# Reshaping a nanobody against an archaeal restriction endonuclease

The target, a restriction endonuclease from Archaea or one domain of it: MSTPIGEVSLTKLSKNFLVHFLKKSHAKFKLIKNAKRISQDGETHKLDFLIIDKHTNEEVGVLLKDWNRSISITVVNSFINEIKELGLSSGILIGGRFSDSARTRAEDSAKVNLITRGRMVTWLVQHGIDVEP

The starting nanobody: QVQLQESGGGLVQPGGSLRLSCAASGSISKLYSMGWYRQAPGKQREPVAISIPWGLTYYAEPVKGRFTISRDNAQNKVYLQMNSLKPEDTAVYYCWLYDLDTDSESWGQGTQVTVSS

A model of the two together, with the target as the first chain:
């Protein structure tokens, strides 16, 4: 019997969501968990996932914030800078909920895409996808 | 509901170019994939090029390097620039949209592309 989807870790939920959504869109990709990247200034950055488009070699960074509080504009601004420093095409920031200012900032940037746990859960349930612990 | 309208098909000589356009209307979320499938006579419909959220793309092997998909999020349009066209590219090209929020798939009516002398 599968774990109730509301109890699945954000990491496992996000992996299942990303893989199934990308496959439904016919993406050819590589997904790397716990990716480490080095910026031009030599700083090491950790990404929860790195998605590499096999056709274009474009890279999308994924950060998870498994917090009980709203994710602030400061987190979004930090991720925008990280995307720039790493030469990533864009980023996905996944969390429980986001402040209004964070949503506006991400939208204005066109670089950071916000996804909530609730949206991922809804999508997976609608597709009948079980998420294993 | 989302409605899709293709345009830009036609007859072109081998080596020529065409630009397909597709406009989406209706209730569309901010997270959707949009692109193009094609169906040649007697064959199954196949994906050609898809613009995926987050800057990702898909291209079928036979079209890589010749076709370029681009996206106008402000107008909810996608374009397919088709260069160096070959007779085997002859097909009906269908616009396709998958909306993540509504879990819905939409198809255009198709536009004919014919590559022939």
């Amino acid at each position: 019997m599968s774990t109730p989807i509301g109890e699945v870790s954000l990491t496992k939920l996000s992996k299942n969501f990303l893989v199934h959504f990308l496959k439904k869109s016919h993406a050819k990709f590589k997904l790397i968990k716990n990716a480490k990247r080095i910026s031009q200034d030599g700083e090491t950055h950790k990404l929860d996932f790195l998605i590499i488009d096999k056709h274009t070699n474009e890279e999308v960074g994924v950060l998870l914030k498994d917090w009980n509080r709203s994710i602030s504009i400061t987190v979004v601004n930090s991720f925008i800078n990280e995307i720039k420093e790493l030469g990533l095409s864009s980023g996905i920031l996944i969390g429980g909920r986001f402040s209004d200012s964070a949503r506006t900032r991400a939208e204005d940037s066109a670089k950071v895409n916000l996804i909530t746990r609730g949206r991922m859960v809804t999508w997976l349930v609608q597709h009948g996808i079980d998420v294993e612990p | 509901q989302v409605q899709l309208q293709e345009s830009g098909g036609g007859l072109v000589q081998p080596g020529g170019s065409l630009r397909l356009s597709c406009a989406a209307s209706g209730s569309i979320s901010k997270l959707y994939s949009m692109g193009w499938y094609r169906q040649a006579p007697g064959k199954q419909r196949e994906p050609v090029a898809i613009s995926i959220p987050w800057g990702l793309t898909y291209y079928a092997e036979p079209v890589k390097g010749r076709f370029t998909i681009s996206r106008d999020n402000a107008q909810n349009k996608v374009y397919l620039q088709m260069n160096s066209l070959k007779p085997e590219d002859t097909a009906v090209y269908y616009c396709w949209l998958y909306d993540l929020d509504t879990d819905s798939e939409s198809w255009g009516q198709g536009t004919q592309v014919t590559v022939s002398s």

The target site combines helical residues (including F17, F21, K24, S25, R119, W123 and H127), strand residues (including D53, V60, S90, I92, N113 and I115) and loops carrying H26, A27 and H55. Numbering is sequential along each chain, rather than following an antibody scheme.

Every structure and binding outcome here comes from computation, not experiment. Each mutant is built on and compared with the current lead, initially the starting nanobody. Replacements are always in the binder.

## 1. CDR3 positions 98, 101, 103 and 105

The first mutant combines Y to N at position 98, D to F at 101, D to N at 103 and E to D at 105. Binder Y98 touches target F21 and K24 and hydrogen-bonds to W123 and H127. D101 pairs with target R119, D103 hydrogen-bonds to target H127, and E105 has no steady partner.

Once these are introduced, the nanobody becomes a tighter predicted binder and the current lead. N98 rests on target K24, F101 packs against R119, N103 contacts Q126 and hydrogen-bonds to H127, and D105 grazes K24. Shedding acidic groups may lower the cost of displacing water, but no single replacement can take the credit.

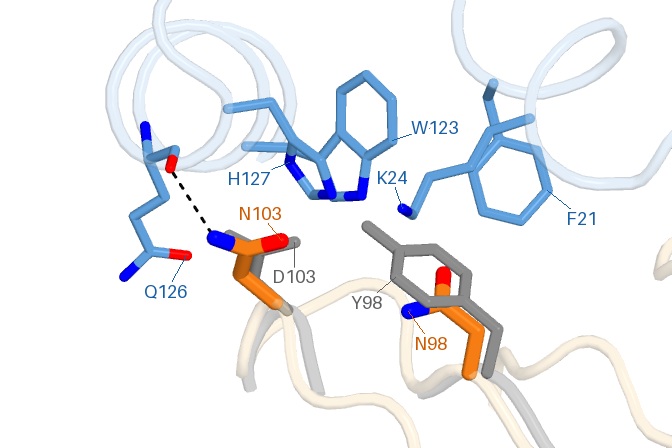
Replacements at 98 and 103, with old side chains gray, new ones orange, and target F21, K24, W123, Q126 and H127 blue. The close-ups each come from a single predicted structure, whose polar contacts are dashed; the text follows the consensus of the predictions, so the two can differ.

## 2. CDR2 position 54 with CDR3

This mutant carries W to N at position 54, D to I at 99, F to E at 101 and N to S at 103. Binder W54 nestles among target L18, F21, L22, V60, I92, N113 and I115. D99 has no steady contact, while F101 meets target R119 and N103 meets Q126 and H127.

Given these replacements, expected binding is greatly diminished, and no reliable complex emerges. A small polar side chain in the greasy pocket around position 54 is a plausible cause, though untested alone.

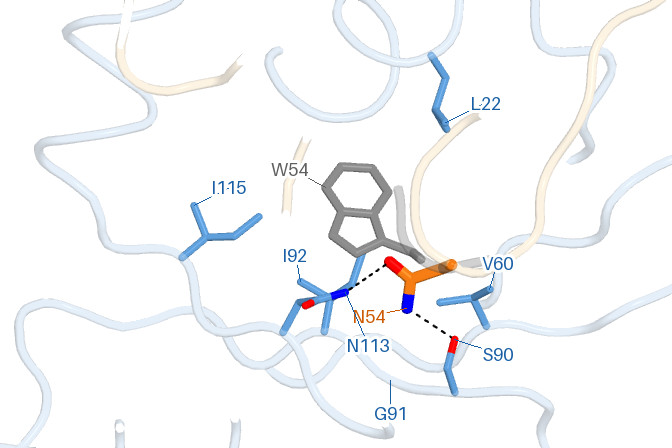
W to N at 54, with target L22, V60, I92 and I115.

## 3. CDR1 position 33

The replacement is S to T at position 33, where the serine hydrogen-bonds to target S25.

With threonine in place, predicted binding is weaker than for the current lead. T33 keeps the bond and adds packing on S25, but binder N98 loses target K24. The extra methyl group may nudge a snug interface out of register.

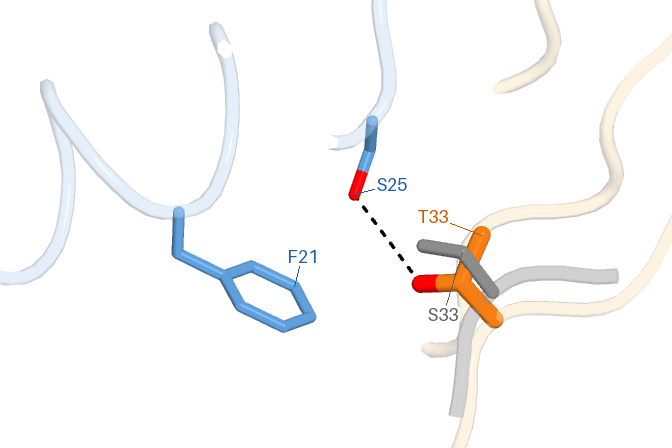
S to T at 33, with target F21 and S25.

## 4. CDR1 position 31 with CDR2

Here the replacements are L to F at position 31, P to S at 53, G to K at 55 and L to V at 56. Binder L31 lies against target I115 and P53 against F21. G55 brushes target D53 and E58, and L56 contacts I51 and D53.

Carrying these, the binder forms a far weaker modelled interaction, with no dependable pose. Losing both proline and glycine may distort the turn that presents W54.

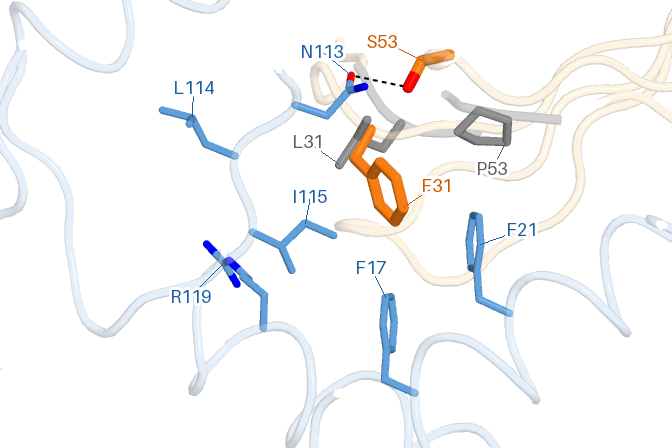
Replacements at 31 and 53, with target F17, F21, N113 and I115.

## 5. CDR3 position 96

This mutant has W to Y at position 96, where the tryptophan only skims target K24 and S25.

In summary, the change is predicted to be about neutral, and the lead stays. Y96 still skims K24, while binder L56 loses target I51 and binder K64 loses a hydrogen bond to target H55. Either ring seems adequate for so light a contact.

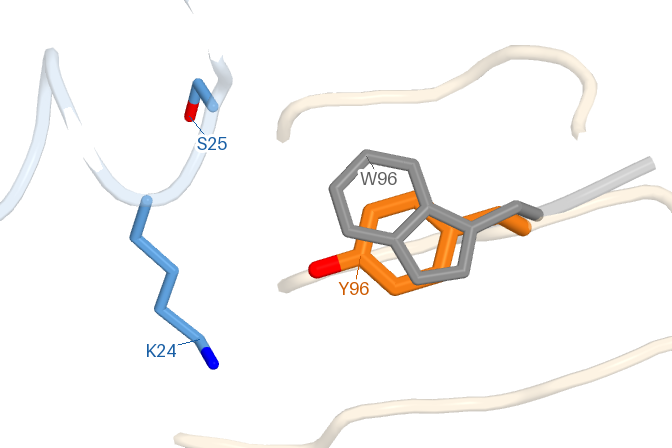
W to Y at 96, with target K24 and S25.

## 6. CDR3 position 99

The replacement is D to G at position 99. The aspartate makes no steady contact with the target.

As long as this glycine is included, the binder is expected to outbind the current lead by far, and the mutant takes over. The G99 backbone hydrogen-bonds to target W123, and binder N98 gains hydrogen bonds to W123 and H127. N103 loosens its hold on target Q126 and H127, and L56 leaves I51. Glycine probably lets the loop settle against the helix, showing how a residue without contacts can govern its neighbors.

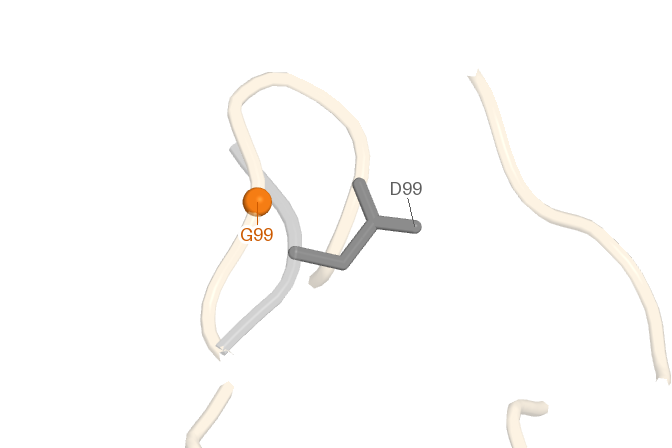
D to G at 99, with no target residue near enough to be drawn.

## 7. CDR3 position 98

Next comes N to R at position 98. The asparagine rests on target K24 and hydrogen-bonds to W123 and H127.

Once arginine is introduced, the nanobody becomes a much weaker predicted binder, without a credible pose. A long, positively charged side chain probably sits badly beside K24 and cannot reproduce those bonds.

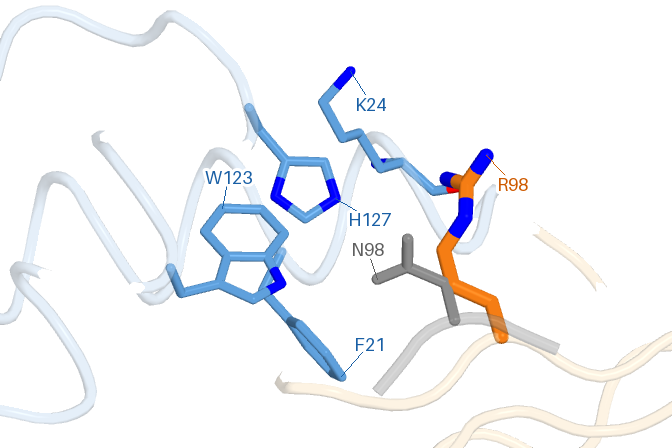
N to R at 98, with target F21, K24, W123 and H127.

## 8. CDR2 position 58

This mutant carries Y to E at position 58, whose ring lies against target H26 and K28.

Given glutamate, the model would expect sharply diminished binding, and it cannot place the binder with confidence. A possible charge pair with K28 apparently does not make up for the lost ring against H26.

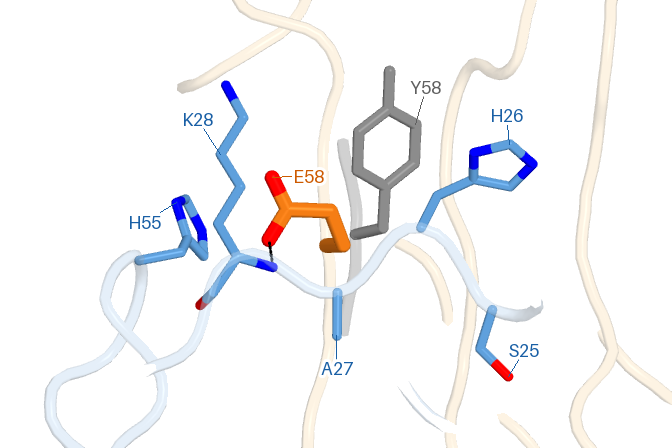
Y to E at 58, with target H26, A27 and K28.

## 9. CDR3 positions 100 to 103

The replacements are L to R at position 100, F to Y at 101, T to S at 102 and N to Y at 103. Binder L100 packs among target F17, I115, R119 and W123, and F101 on R119. T102 and N103 lightly touch target H127, and N103 also Q126.

With these in place, predicted binding is far weaker. The loop shifts: R100 and Y101 move to target Q126, S102 meets H127, and Y103 has no steady partner. Binder F101's contact with R119 is gone, and W54 loses target V60. Arginine at 100 is the likeliest culprit, bringing positive charge to a largely nonpolar patch beside R119.

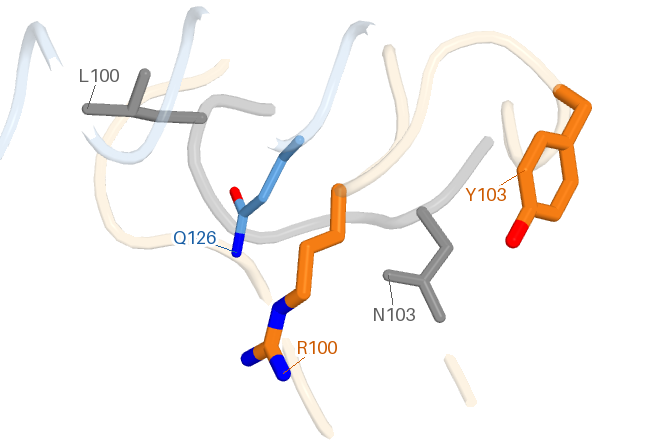
Replacements at 100 and 103 with target Q126, the old binder laid onto the new pose.

## 10. CDR1 position 30 with CDR3

This mutant combines K to R at position 30, G to E at 99, L to V at 100 and N to Q at 103. Binder K30 grazes target E107, the G99 backbone bonds to W123, L100 fills the patch beside F17, and N103 skims Q126 and H127.

Carrying these, the binder forms a much weaker predicted interaction. R30 gains a salt bridge to target E107, and Q103 a backbone hydrogen bond to H127. However, E99 loses the bond to target W123, and V100 reaches only F17 and F21. Gains at the rim seem unable to repay losses at the center.

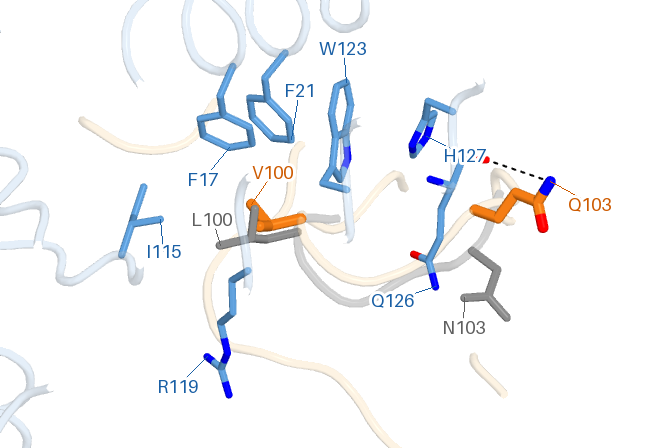
Replacements at 100 and 103, with target F17, F21, W123, Q126 and H127.

## 11. Positions 54, 58, 99 and 100

The replacements are W to F at position 54, Y to F at 58, G to S at 99 and L to F at 100. Binder W54 occupies the pocket by target V60 and I92, Y58 lies on H26 and K28, G99 bonds to W123, and L100 packs beside F17.

In summary, this is a large predicted setback. F54 still occupies the pocket, F58 keeps target H26, and F100 packs on F17, F21, R119 and W123. Yet S99 only grazes target W123, and binder N98 loses its bonds to W123 and H127. Added bulk at 99, 100 or both may pry CDR3 off the helix.

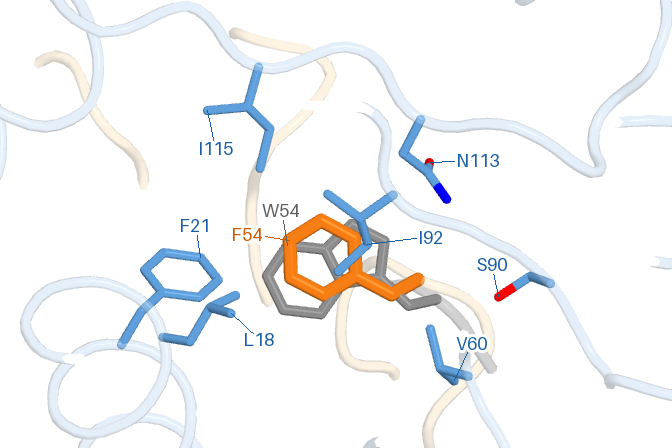
W to F at 54, with target F21, V60, I92 and I115.

## 12. Positions 52, 56, 99 and 101

This mutant has I to L at position 52, L to K at 56, G to L at 99 and F to Y at 101. Binder I52 contacts target S25 and A27, L56 contacts D53, G99 bonds to W123, and F101 rests on R119.

With this set included, the binder is expected to underperform the current lead badly, and no trustworthy pose appears. Losing the glycine and placing a charge at 56 are both plausible causes.

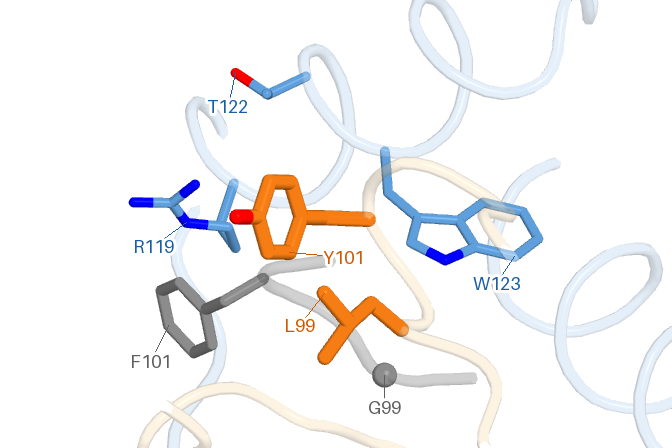
Replacements at 99 and 101 laid onto the earlier design's pose, with target R119, T122 and W123.

## 13. Positions 54, 56, 58 and 98

Here W to F at position 54 and Y to F at 58 join L to I at 56 and N to Y at 98. Binder W54 sits in its pocket, Y58 on target H26 and K28, L56 on D53, and N98 bonds to W123 and H127.

Once these are introduced, the nanobody becomes a weaker predicted binder. F54 and F58 keep most of the old packing, while I56 switches to target V60. Y98 packs broadly and bonds to target H127, but not to W123. The lost bond or the shift at 56 may outweigh the added packing.

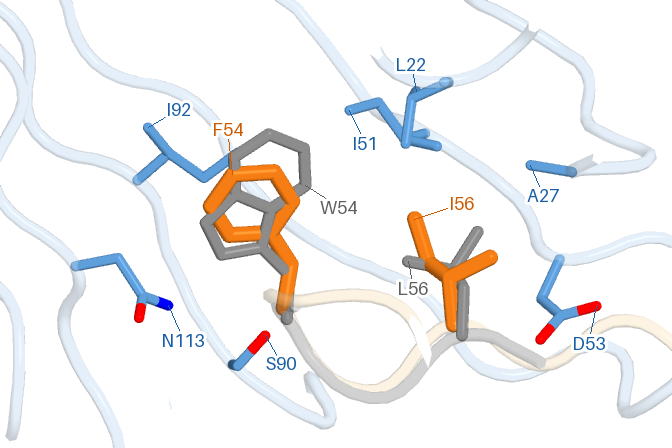
Replacements at 54 and 56, with target L22, I51, D53 and I92.

## 14. Positions 28, 54, 58 and 104

This mutant pairs W to F at position 54 and Y to F at 58 with I to D at 28 and S to G at 104. Binder W54 fills the pocket and Y58 lies on target H26 and K28. I28 has no steady partner, and S104 brushes target H127.

Given these replacements, expected binding is improved, and this becomes the current lead. F54 packs on target F21, V60, I92, N113 and I115 and keeps a backbone hydrogen bond to S90. F58 retains target H26, D28 stays free, and G104 skims Q126 and H127. Binder G99 loses its bond to target W123.

The contacts do not explain the gain. Still, the result suggests that mutants 11 and 13 suffer from their other replacements rather than from F54 and F58.

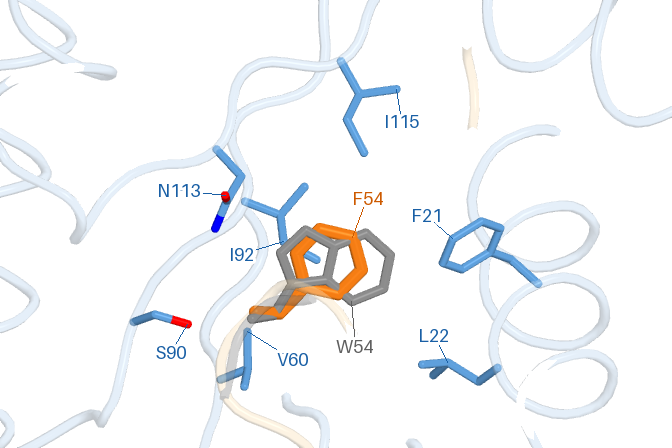
W to F at 54, with target F21, V60, S90, I92, N113 and I115.

## 15. CDR2 position 56

The replacement is L to R at position 56, where the leucine packs against target D53.

With arginine in place, predicted binding is far weaker, and no convincing complex forms. Although target D53 is acidic, the nearby I51 and V60 are nonpolar and may leave no good place for a long, charged side chain.

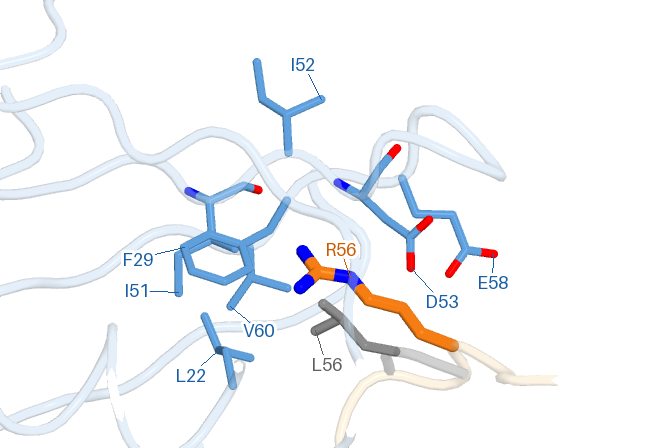
L to R at 56, with target F29, I51, D53, E58 and V60.

## 16. Positions 28, 52, 101 and 105

This mutant carries D to I at position 28, I to F at 52, F to D at 101 and D to E at 105. Binder D28 is free, I52 contacts target S25 and A27, F101 rests on R119, and D105 forms a salt bridge with K24.

Carrying these, the binder forms a far weaker modelled interaction and has no reliable pose. The other replacements restore starting residues, so suspicion falls on F52, which may be too bulky for its niche.

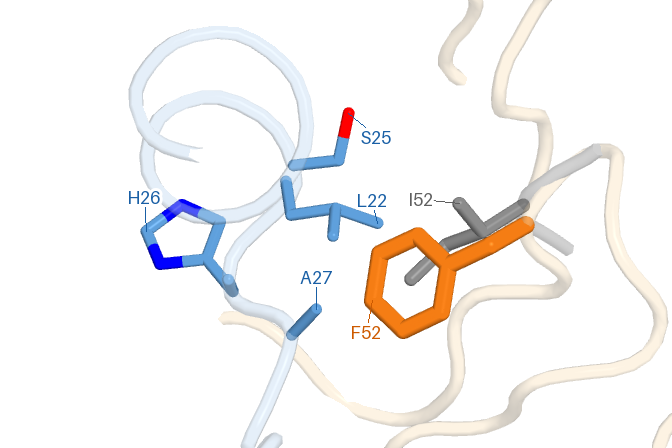
I to F at 52, with target L22, S25, H26 and A27.

## 17. CDR3 position 101

The replacement is F to Y at position 101, whose ring packs on target R119.

In summary, the predicted effect is about neutral, and the lead keeps F101. Y101 makes the same contact, so the hydroxyl seems to matter little. This replacement is therefore unlikely to explain mutants 9 and 12.

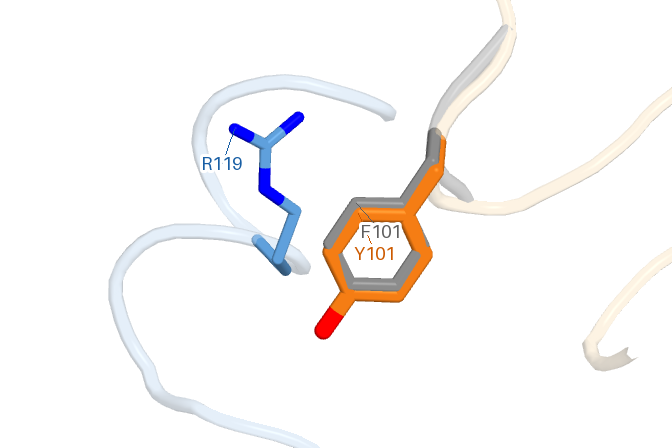
F to Y at 101, with target R119.

## 18. Positions 31, 58, 101 and 104

This mutant combines L to F at position 31, F to L at 58, F to P at 101 and G to A at 104. Binder L31 contacts target N113, F58 contacts H26, F101 contacts R119, and G104 skims Q126 and H127.

As long as these are included, the binder is predicted to fall far behind the current lead, with no dependable pose. Removing aromatic rings, stiffening CDR3 and enlarging position 31 could each contribute.

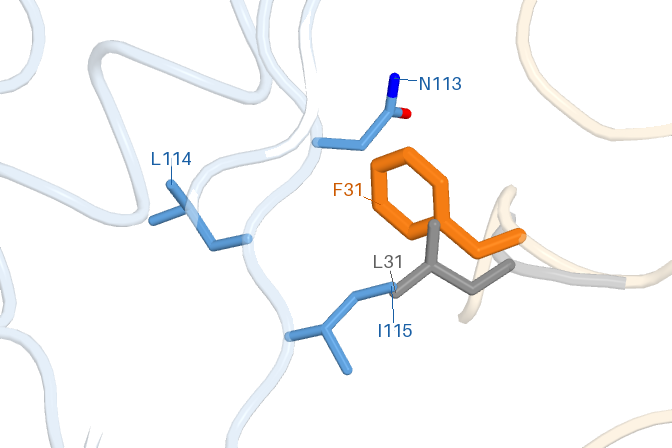
L to F at 31 laid onto the earlier design's pose, with target N113, L114 and I115.

## What this target wants

The best design is mutant 14, which also inherits the replacements of mutants 1 and 6. It has a confidently modelled interface and is predicted to bind far better than the starting nanobody.

Its sequence: QVQLQESGGGLVQPGGSLRLSCAASGSDSKLYSMGWYRQAPGKQREPVAISIPFGLTFYAEPVKGRFTISRDNAQNKVYLQMNSLKPEDTAVYYCWLNGLFTNGDSWGQGTQVTVSS

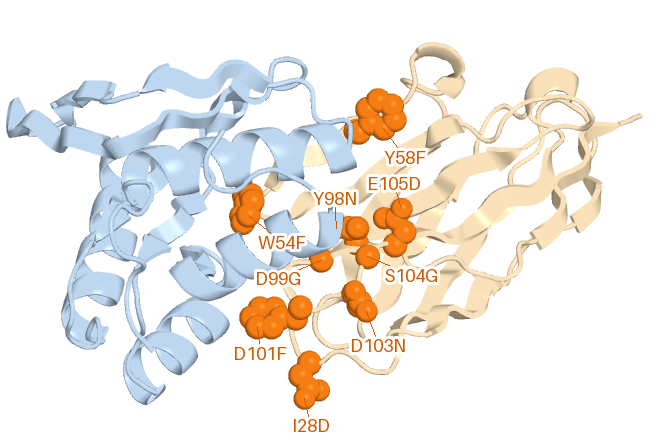
The final complex, with the target pale blue, the binder pale orange and side chains that differ from the start as orange spheres.

In CDR2, the predictions favor an aromatic residue at 54, F or W, in the pocket formed by target F21, V60, I92 and I115. They also favor a ring at 58 against target H26, and keeping binder I52, P53 and L56. In CDR1, serine suits the hydrogen bond from position 33 to target S25.

In CDR3, they favor glycine at 99, which appears to let N98 hydrogen-bond to target W123 and H127. Position 100 does best as leucine among target F17, F21, I115 and R119, and position 101 accepts F or Y against R119. Binder D105 supplies a salt bridge to target K24.

The predictions argue against arginine at 56 or 98, glutamate at 58 and threonine at 33. Side chains at 99, a small polar residue at 54 and larger residues at 31, 52 or 100 also look unfavorable, though that evidence comes mostly from combined replacements. Above all, the predictions favor preserving close fit over adding a charge simply because an opposite one lies nearby.